Substitutions in a minibinder against prephenate dehydratase

The target is prephenate dehydratase from Lachnospiraceae bacterium.

Target sequence: MLNRIAYCGVEGAFAHIVAKKLFPDDIYVSFASFKEAYDAVVSGECERAVLPVENSYAGKVKDVVNLLDTGKLSVEGTYSFPIVQNLLGIRGSRLSDIKTVISHPKALEQCDNYIKRRGYRVTESSNTAVAAKEVLDKQDMSFAAIASLETAARYGLKVLEEKINERDDNTTTFAVVSNIKEEKEN

Starting binder sequence: QRYEFDFSMFDEDMLRLYLEVLDLFEEKGLDKKIRNFRDVTKSSKSRKEVYEYMKRVYEEAKQ

Folding the sequences together gives this model.
Amino acid sequence: MLNRIAYCGVEGAFAHIVAKKLFPDDIYVSFASFKEAYDAVVSGECERAVLPVENSYAGKVKDVVNLLDTGKLSVEGTYSFPIVQNLLGIRGSRLSDIKTVISHPKALEQCDNYIKRRGYRVTESSNTAVAAKEVLDKQDMSFAAIASLETAARYGLKVLEEKINERDDNTTTFAVVSNIKEEKEN
Amino acid sequence: QRYEFDFSMFDEDMLRLYLEVLDLFEEKGLDKKIRNFRDVTKSSKSRKEVYEYMKRVYEEAKQ
Repeated sequence: MLNRIAYCGVEGAFAHIVAKKLFPDDIYVSFASFKEAYDAVVSGECERAVLPVENSYAGKVKDVVNLLDTGKLSVEGTYSFPIVQNLLGIRGSRLSDIKTVISHPKALEQCDNYIKRRGYRVTESSNTAVAAKEVLDKQDMSFAAIASLETAARYGLKVLEEKINERDDNTTTFAVVSNIKEEKEN
Repeated sequence: QRYEFDFSMFDEDMLRLYLEVLDLFEEKGLDKKIRNFRDVTKSSKSRKEVYEYMKRVYEEAKQ
């Protein structure tokens, strides 16, 4: 009865979160690439995969769309997960202390209007978790990271302002794929 | 040799409560309680156990 749910990314990635929400009692298996996660379902190593297909800002995830177009697996359904970016500082800092924000280029892009309005300097990081760690390690009240509430909790950072990405419709849509073919009837 | 705590099991309400506890500890000058709070949340085996624990900690710190 326990199924294996493939996803791509590290533990705590959005795909992992989606897999846990949809299949709370199953086993989650991480793969290094979308293709490897997809192929794990094709081979029967995993029963399902949770793969991102589109982000409302970045558009289609071409590698995953190409995999789905092969037709080797059926799409059971889709799930949209809102992407929310938050301004995170060290404990003790205030919003008025912040001069520089650190994050992944995509997160900075999603928050561009906010950053420009505040007049912050920007520093790019390889991902939002690394950015949060850098802010934690610096122990400098003038630096903030842009990342998720989960990242704030993970690194014990203070949320200085929530939802600083400017549009409410920032979502990533995930497809759930399996070997099971299904024809829908309304 | 500890496993990293998996906040991805937290729904938004749990994440907010966790962060609210940390904020409350800071406000009340109870920063030394943060490590134990994290250790207990890391050792819990279920979402329900973690949520109930955090609620108790929040109410106790709030007075």

All structures and binding effects described here are computed predictions, and none has been measured.

The first candidate changes binder aspartate 13 to glutamate, and its predicted binding is better than that of the starting design. Neither side chain, in helix 1, keeps contact with the target. Elsewhere, binder Arg38 gains hydrogen bonds to the backbone of target Ala153 and Arg154, while binder Met9 leaves target Lys20, so the benefit seems indirect. This candidate becomes the current lead.

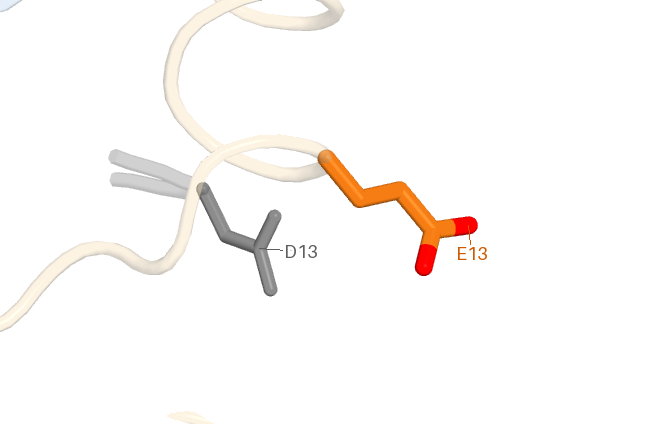
Aspartate 13 to glutamate, with the old side chain gray and the new one orange; target residues, blue in close-ups, are too distant to appear here. Each close-up shows one of several predicted models, with close polar atoms joined by dashes; the text goes by what most predictions agree on, which may be fewer bonds.

The next candidate changes binder phenylalanine 7 to leucine, leucine 15 to methionine, leucine 19 to valine and arginine 38 to methionine. Versus the current lead, it is predicted to bind much worse. In the lead, binder Phe7, Leu15 and Leu19 cover a target helix between Leu149 and Arg154, and binder Arg38 bonds to its backbone. The candidate has no reliable placement, so lost packing and hydrogen bonding are only plausible causes.

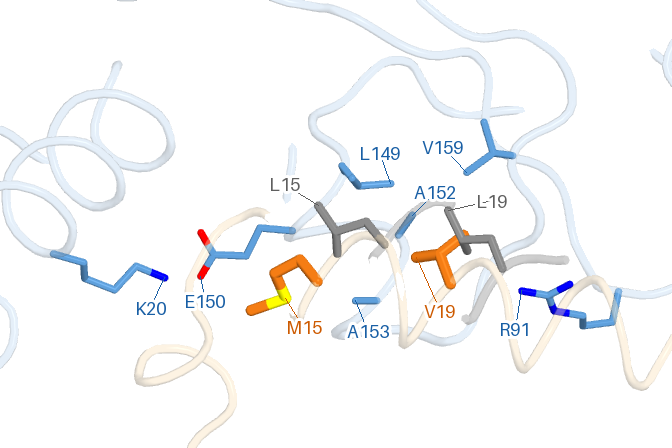
Leucine 19 to valine and leucine 15 to methionine, with target Leu149, Glu150, Ala152 and Ala153.

With binder tyrosine 3 to methionine, phenylalanine 7 to leucine, leucine 19 to valine and leucine 22 to methionine, predicted binding weakens sharply. Binder Leu7 keeps the ring's partners, but the shorter Val19 loses target Leu149 and Val159, and binder Met22 loses target Arg91. The binder's Arg38 hydrogen bonds and Glu26 salt bridge to target Lys158 also disappear. Thinner packing along helix 1 may loosen the surrounding contacts.

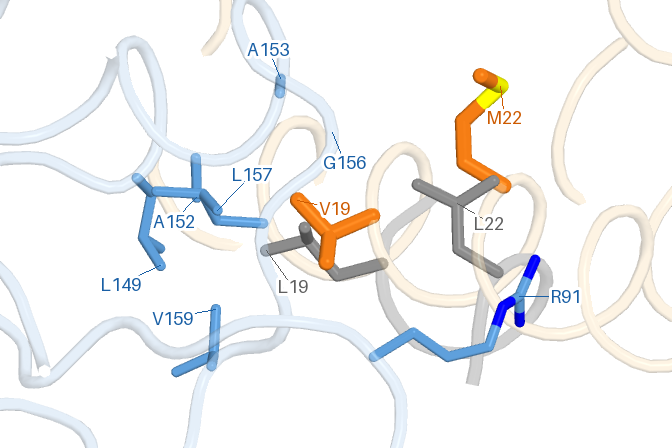
Leucine 19 to valine and leucine 22 to methionine, with target Arg91, Leu149, Ala153 and Val159.

After binder methionine 9 to arginine, arginine 16 to lysine and valine 40 to threonine, predicted binding is worse than that of the current lead. Binder Lys16 preserves the packing against target Leu149 and the salt bridge to target Glu162, and the other two positions have no lasting contact before or after. The visible loss is again the hydrogen bonding of binder Arg38, which cannot be traced to one substitution.

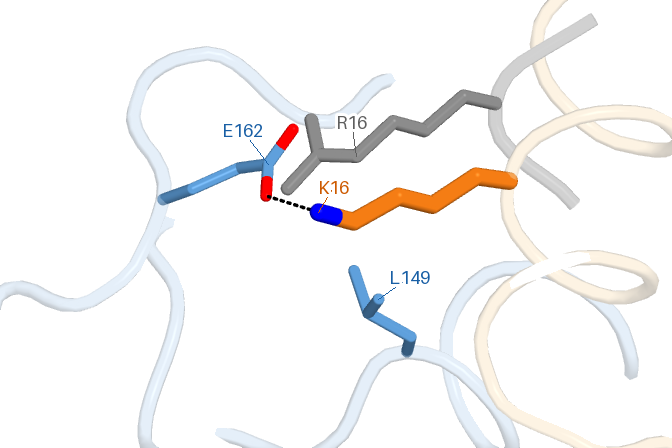
Arginine 16 to lysine, with target Leu149 and Glu162.

Versus the current lead, a candidate changing binder serine 8 to glutamate is expected to bind about equally well. This loop residue trades a backbone hydrogen bond to target Glu150 for bonds to target His16 and Lys20, and rests against that histidine. Its negative charge also lies near target Glu150, so gains and costs may cancel. The lead keeps its serine.

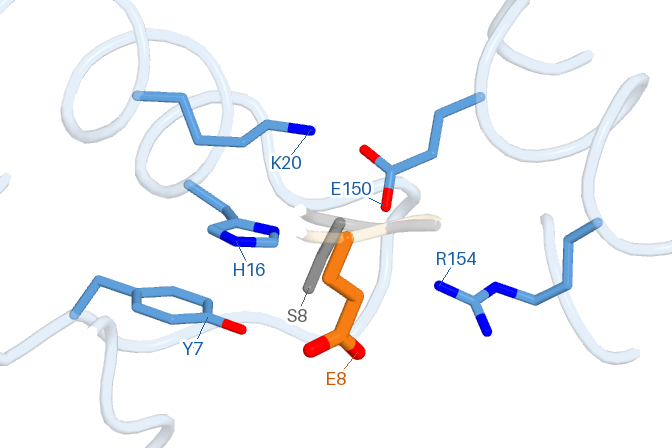
Serine 8 to glutamate, with target His16, Lys20 and Glu150 and the old binder overlaid on the new pose.

With binder phenylalanine 7 to tyrosine, leucine 15 to tryptophan, arginine 16 to tyrosine and leucine 22 to valine, modelled binding weakens greatly. No trustworthy complex emerges. Judging from the lead, tryptophan could crowd the spot where binder Leu15 meets target Glu150, and a neutral tyrosine cannot replace the salt bridge from binder Arg16 to target Glu162.

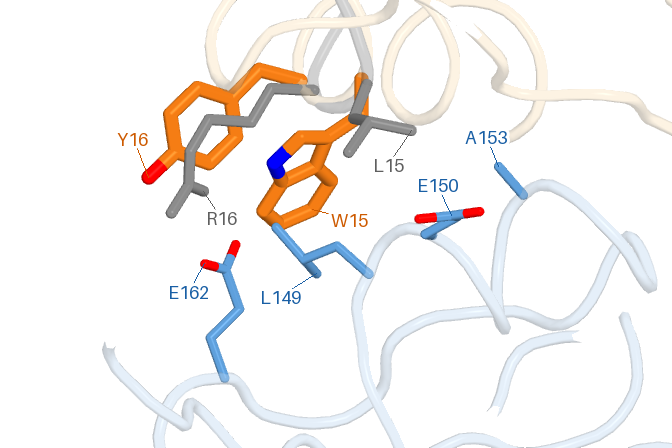
Arginine 16 to tyrosine and leucine 15 to tryptophan, overlaid on the earlier pose beside target Leu149, Glu150 and Glu162.

Predicted binding after binder tyrosine 3 to lysine, aspartate 6 to glutamate and phenylalanine 7 to asparagine is far worse than that of the current lead. The binder shifts, its positions 6 and 7 hold no contact, and its Lys3 only grazes target Val29 and Ser30. A small, polar asparagine is probably a poor replacement for a ring lying against target Ala153 and Arg154.

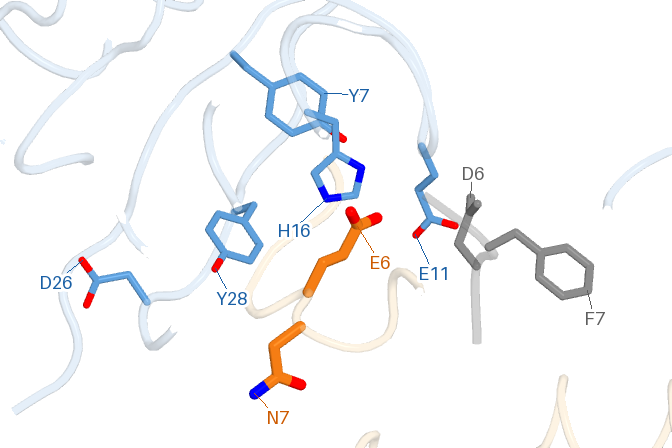
Phenylalanine 7 to asparagine and aspartate 6 to glutamate, with target Tyr7, His16 and Tyr28 and the old binder overlaid on the new pose.

Another candidate changes binder phenylalanine 7 to leucine, leucine 19 to glutamine and aspartate 23 to serine. Versus the current lead, it is computed to bind much worse. Its position on the target is uncertain. Glutamine would bring a polar amide among the nonpolar target residues Leu149, Ala152, Ala153 and Val159, and serine lacks the charge that pairs binder Asp23 with target Arg91.

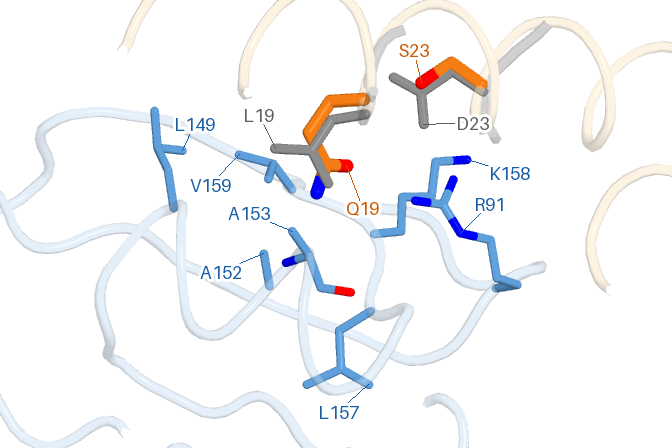
Leucine 19 to glutamine and aspartate 23 to serine, overlaid on the earlier pose beside target Arg91, Leu149, Ala152 and Val159.

With binder methionine 9 to arginine, phenylalanine 10 to leucine and arginine 47 to valine, predicted binding improves. Neither the two loop positions nor position 47 in helix 3 holds a persistent target contact before or after. Binder Leu22 gains packing against target Gly156, but the contacts otherwise leave the improvement unexplained. All three substitutions pass into the current lead.

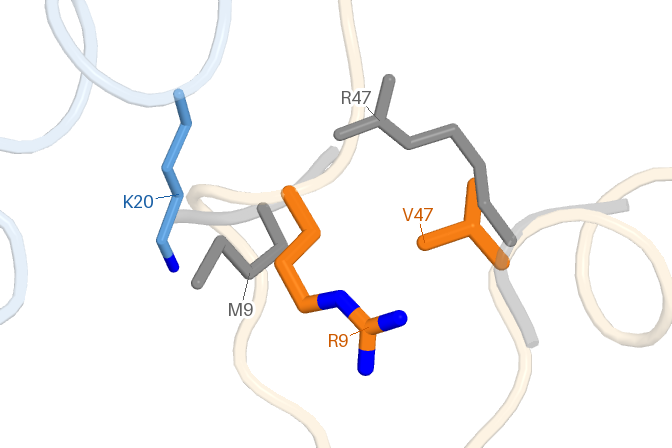
Arginine 47 to valine and methionine 9 to arginine, with target Lys20 and the old binder overlaid on the new pose.

Expected binding after binder serine 46 to threonine is on par with that of the current lead. The substitution adds a methyl group in the loop before helix 3, where neither residue steadily engages the target. Binder Ser8 loses a hydrogen bond to target Lys20 at no evident cost, and the lead is unchanged.

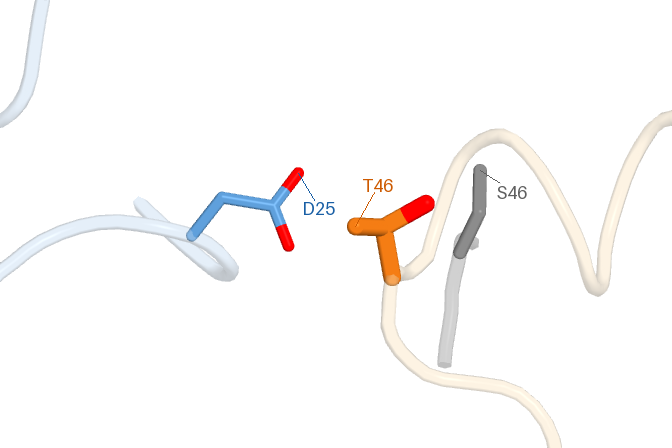
Serine 46 to threonine, with target Asp25.

Versus the current lead, a candidate changing binder glutamate 26 to arginine is predicted to bind far worse. The glutamate, in helix 1, forms salt bridges with target Arg91 and Lys158 and a hydrogen bond to the backbone of target Gly92. With arginine there, the binder cannot be placed reliably. This substitution alone is responsible, most likely because it turns attraction to two positive residues into repulsion.

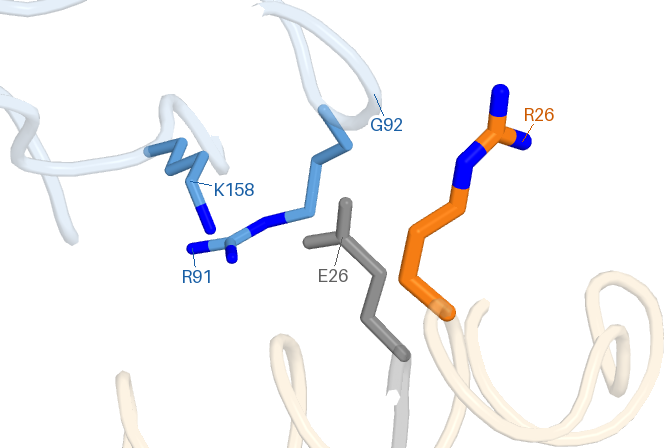
Glutamate 26 to arginine, with target Arg91, Gly92 and Lys158.

With binder arginine 2 to proline, serine 8 to glutamate and alanine 61 to valine, computed binding improves. Where the serine made hydrogen bonds to target Lys20 and Glu150, the glutamate lies against target Ile17 and Glu150, forms a salt bridge with Lys20 and bonds through its backbone to Lys21. Binder Arg9 now engages target Pro24, and the binder's Leu10 backbone bonds to target Lys21, although binder Leu22 leaves target Gly156. Binder positions 2 and 61 stay out of contact. A better-seated loop may explain the gain, but glutamate alone made little difference earlier, so any benefit from it seems to depend on the other substitutions now present. All three are carried forward.

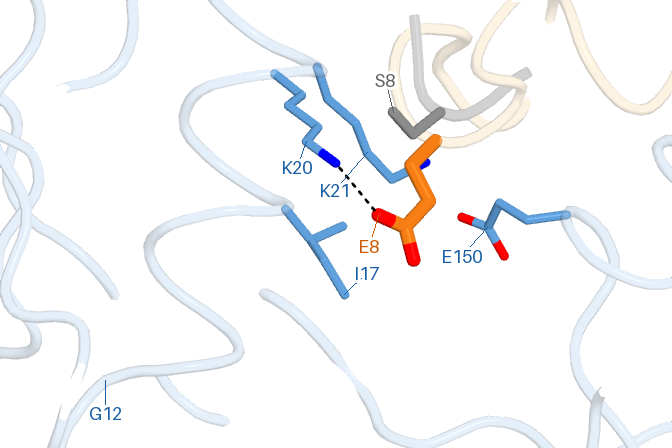
Serine 8 to glutamate, with target Ile17, Lys20, Lys21 and Glu150.

After binder leucine 10 to threonine, glutamate 12 to tyrosine, leucine 15 to isoleucine and valine 47 to glutamate, predicted binding is much worse than that of the current lead. Binder Tyr12 gains packing against target Ile17 and Leu149, and binder Ile15 keeps the leucine's partners. However, the binder moves, and its loop loses the salt bridges to target Lys20 and the position 10 bond to target Lys21. In the lead, binder Val47 by now touches target Pro24 and Asp25; glutamate loses both, perhaps repelled by the aspartate.

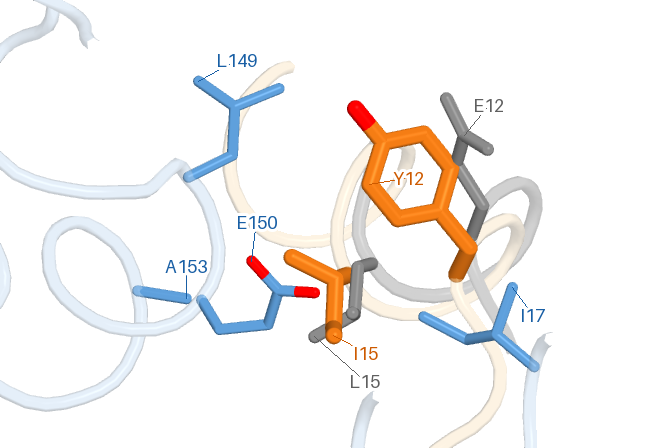
Leucine 15 to isoleucine and glutamate 12 to tyrosine, with target Ile17, Leu149 and Glu150 and the old binder overlaid on the new pose.

Versus the current lead, a candidate changing binder leucine 10 to glutamate is expected to bind far worse. No dependable arrangement on the target is found. The leucine's only target contact is a backbone hydrogen bond to Lys21, which glutamate could also make, so contacts do not explain the result. A nonpolar side chain here may help shape the binder's loop.

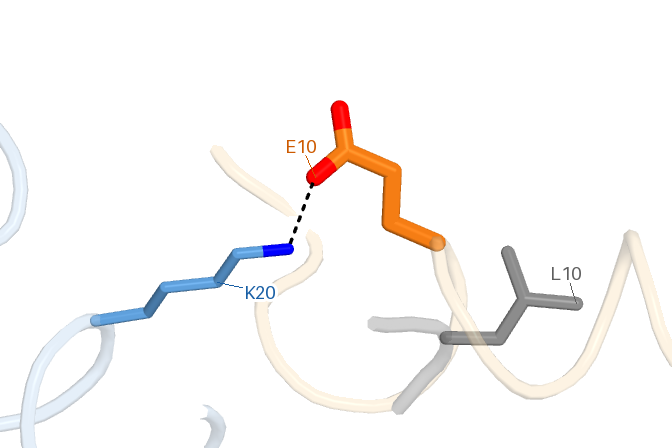
Leucine 10 to glutamate, with target Lys20.

With binder phenylalanine 7 to tyrosine, tyrosine 18 to leucine and aspartate 23 to glutamate, predicted binding weakens severely. In the lead, both aromatic residues rest on target Ala153 and the aspartate pairs with target Arg91. The new contacts are too uncertain to read. An added hydroxyl, a lost ring or a longer acid might each disturb a close fit.

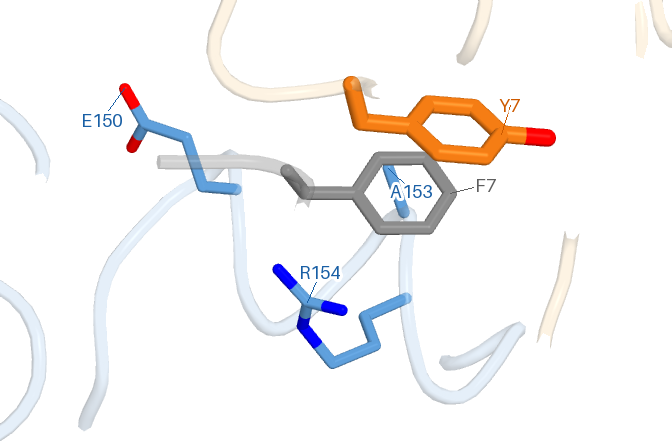
Phenylalanine 7 to tyrosine, with target Glu150, Ala153 and Arg154.

Modelled binding after binder phenylalanine 7 to leucine, leucine 15 to phenylalanine and leucine 22 to phenylalanine is far worse than that of the current lead. The original residues cover target Arg91, Leu149, Glu150, Ala153 and Arg154, while the candidate yields no convincing complex. All three replacements are hydrophobic, which suggests that shape matters as well as nonpolar character.

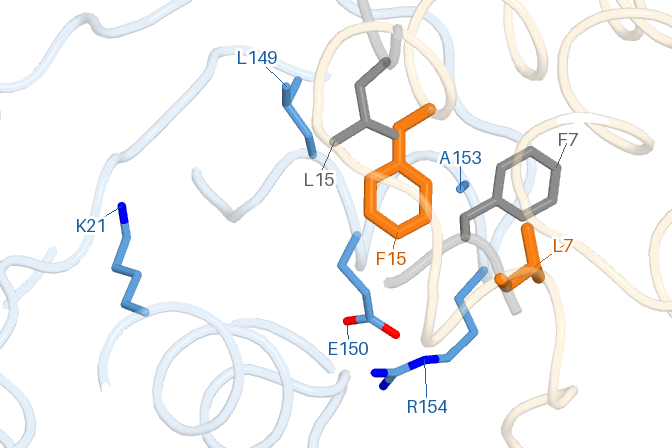
Leucine 15 to phenylalanine and phenylalanine 7 to leucine, with target Leu149, Glu150, Ala153 and Arg154.

The next candidate changes binder phenylalanine 7 to tyrosine, glutamate 8 to tryptophan, leucine 10 to aspartate and arginine 16 to glutamate. Versus the current lead, it is predicted to bind much worse. Its placement is unresolved, but tryptophan would forfeit the salt bridge to target Lys20, and binder Glu16 would face the like charge of target Glu162. Binder position 10 also receives an acid again.

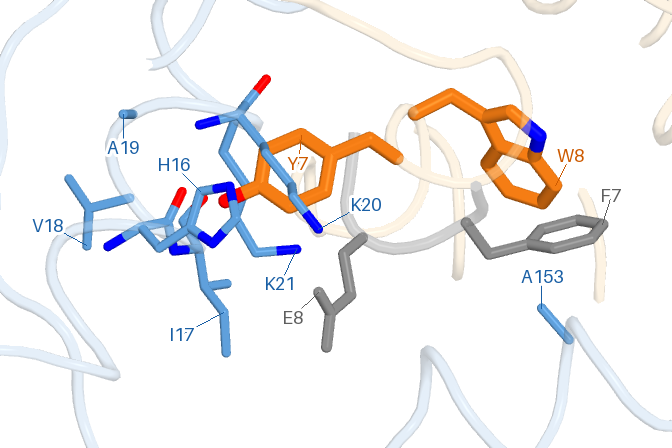
Phenylalanine 7 to tyrosine and glutamate 8 to tryptophan, overlaid on the earlier pose beside target Ile17, Lys20, Lys21 and Ala153.

With binder glutamate 12 to glutamine, arginine 16 to lysine, isoleucine 34 to methionine and serine 46 to threonine, predicted binding improves. Binder Lys16 retains target Leu149 and Glu162 without the arginine's closeness to the positive target Lys163. Binder Thr46 rests against target Asp25, which serine only brushed, and binder Arg38 gains packing against target Gly156. Binder Gln12 gives up a faint contact with target Leu149, and binder position 34 remains off the interface. Less repulsion and closer packing may both help, although the lysine and threonine each appeared earlier in candidates that brought no gain. All four substitutions are kept.

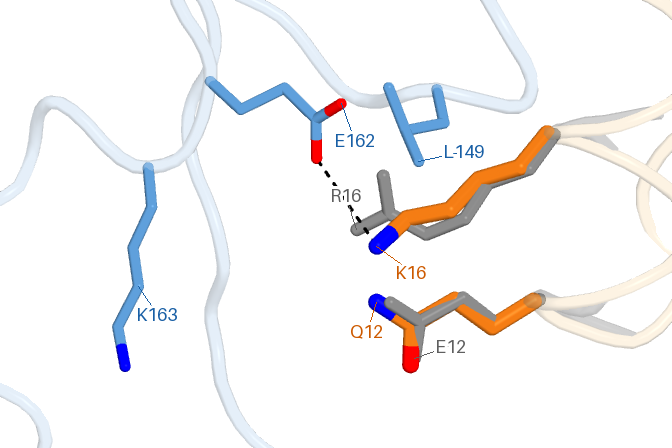
Arginine 16 to lysine and glutamate 12 to glutamine, with target Leu149, Glu162 and Lys163.

This candidate is the best design overall, with a confidently modelled interface and far better predicted binding than the starting design.

Its sequence is: QPYEFDFERLDQEMLKLYLEVLDLFEEKGLDKKMRNFRDVTKSSKTVKEVYEYMKRVYEEVKQ

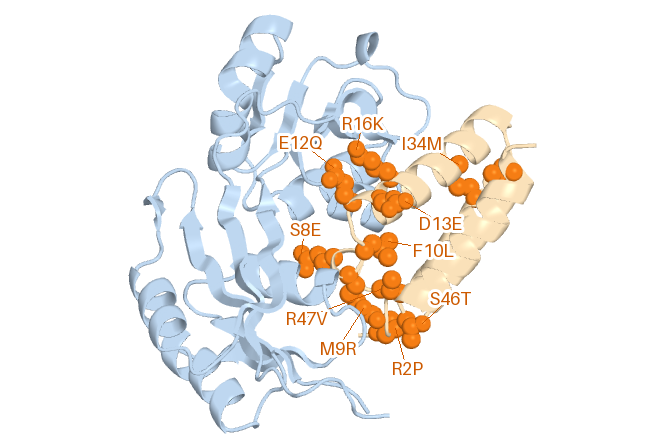
The whole final complex, with the target pale blue, the binder pale orange and side chains that differ from the start as orange spheres.

The predictions favor a closely fitted hydrophobic core, with binder Phe7, Leu15, Tyr18 and Leu19 over the target helix from Leu149 to Arg154, and binder Leu22 against target Arg91 and Gly156. Every candidate altering this set fares far worse, whether the replacements are smaller, larger or more polar, though none of these positions is changed alone.

Around that core, they favor complementary charges: binder Asp23 and Glu26 at target Arg91, with Glu26 also reaching target Lys158; binder Asp6 and Glu8 at target Lys20; and lysine or arginine at binder position 16 for target Glu162. At the edges, binder Arg38 bonds to the backbone of target Arg154, while binder Arg9, Thr46 and Val47 meet target Pro24 and Asp25. Away from the contacts, glutamate is preferred to aspartate at binder position 13. The clearest things to avoid are arginine at binder position 26 and glutamate at position 10, since each alone causes a large loss of predicted binding.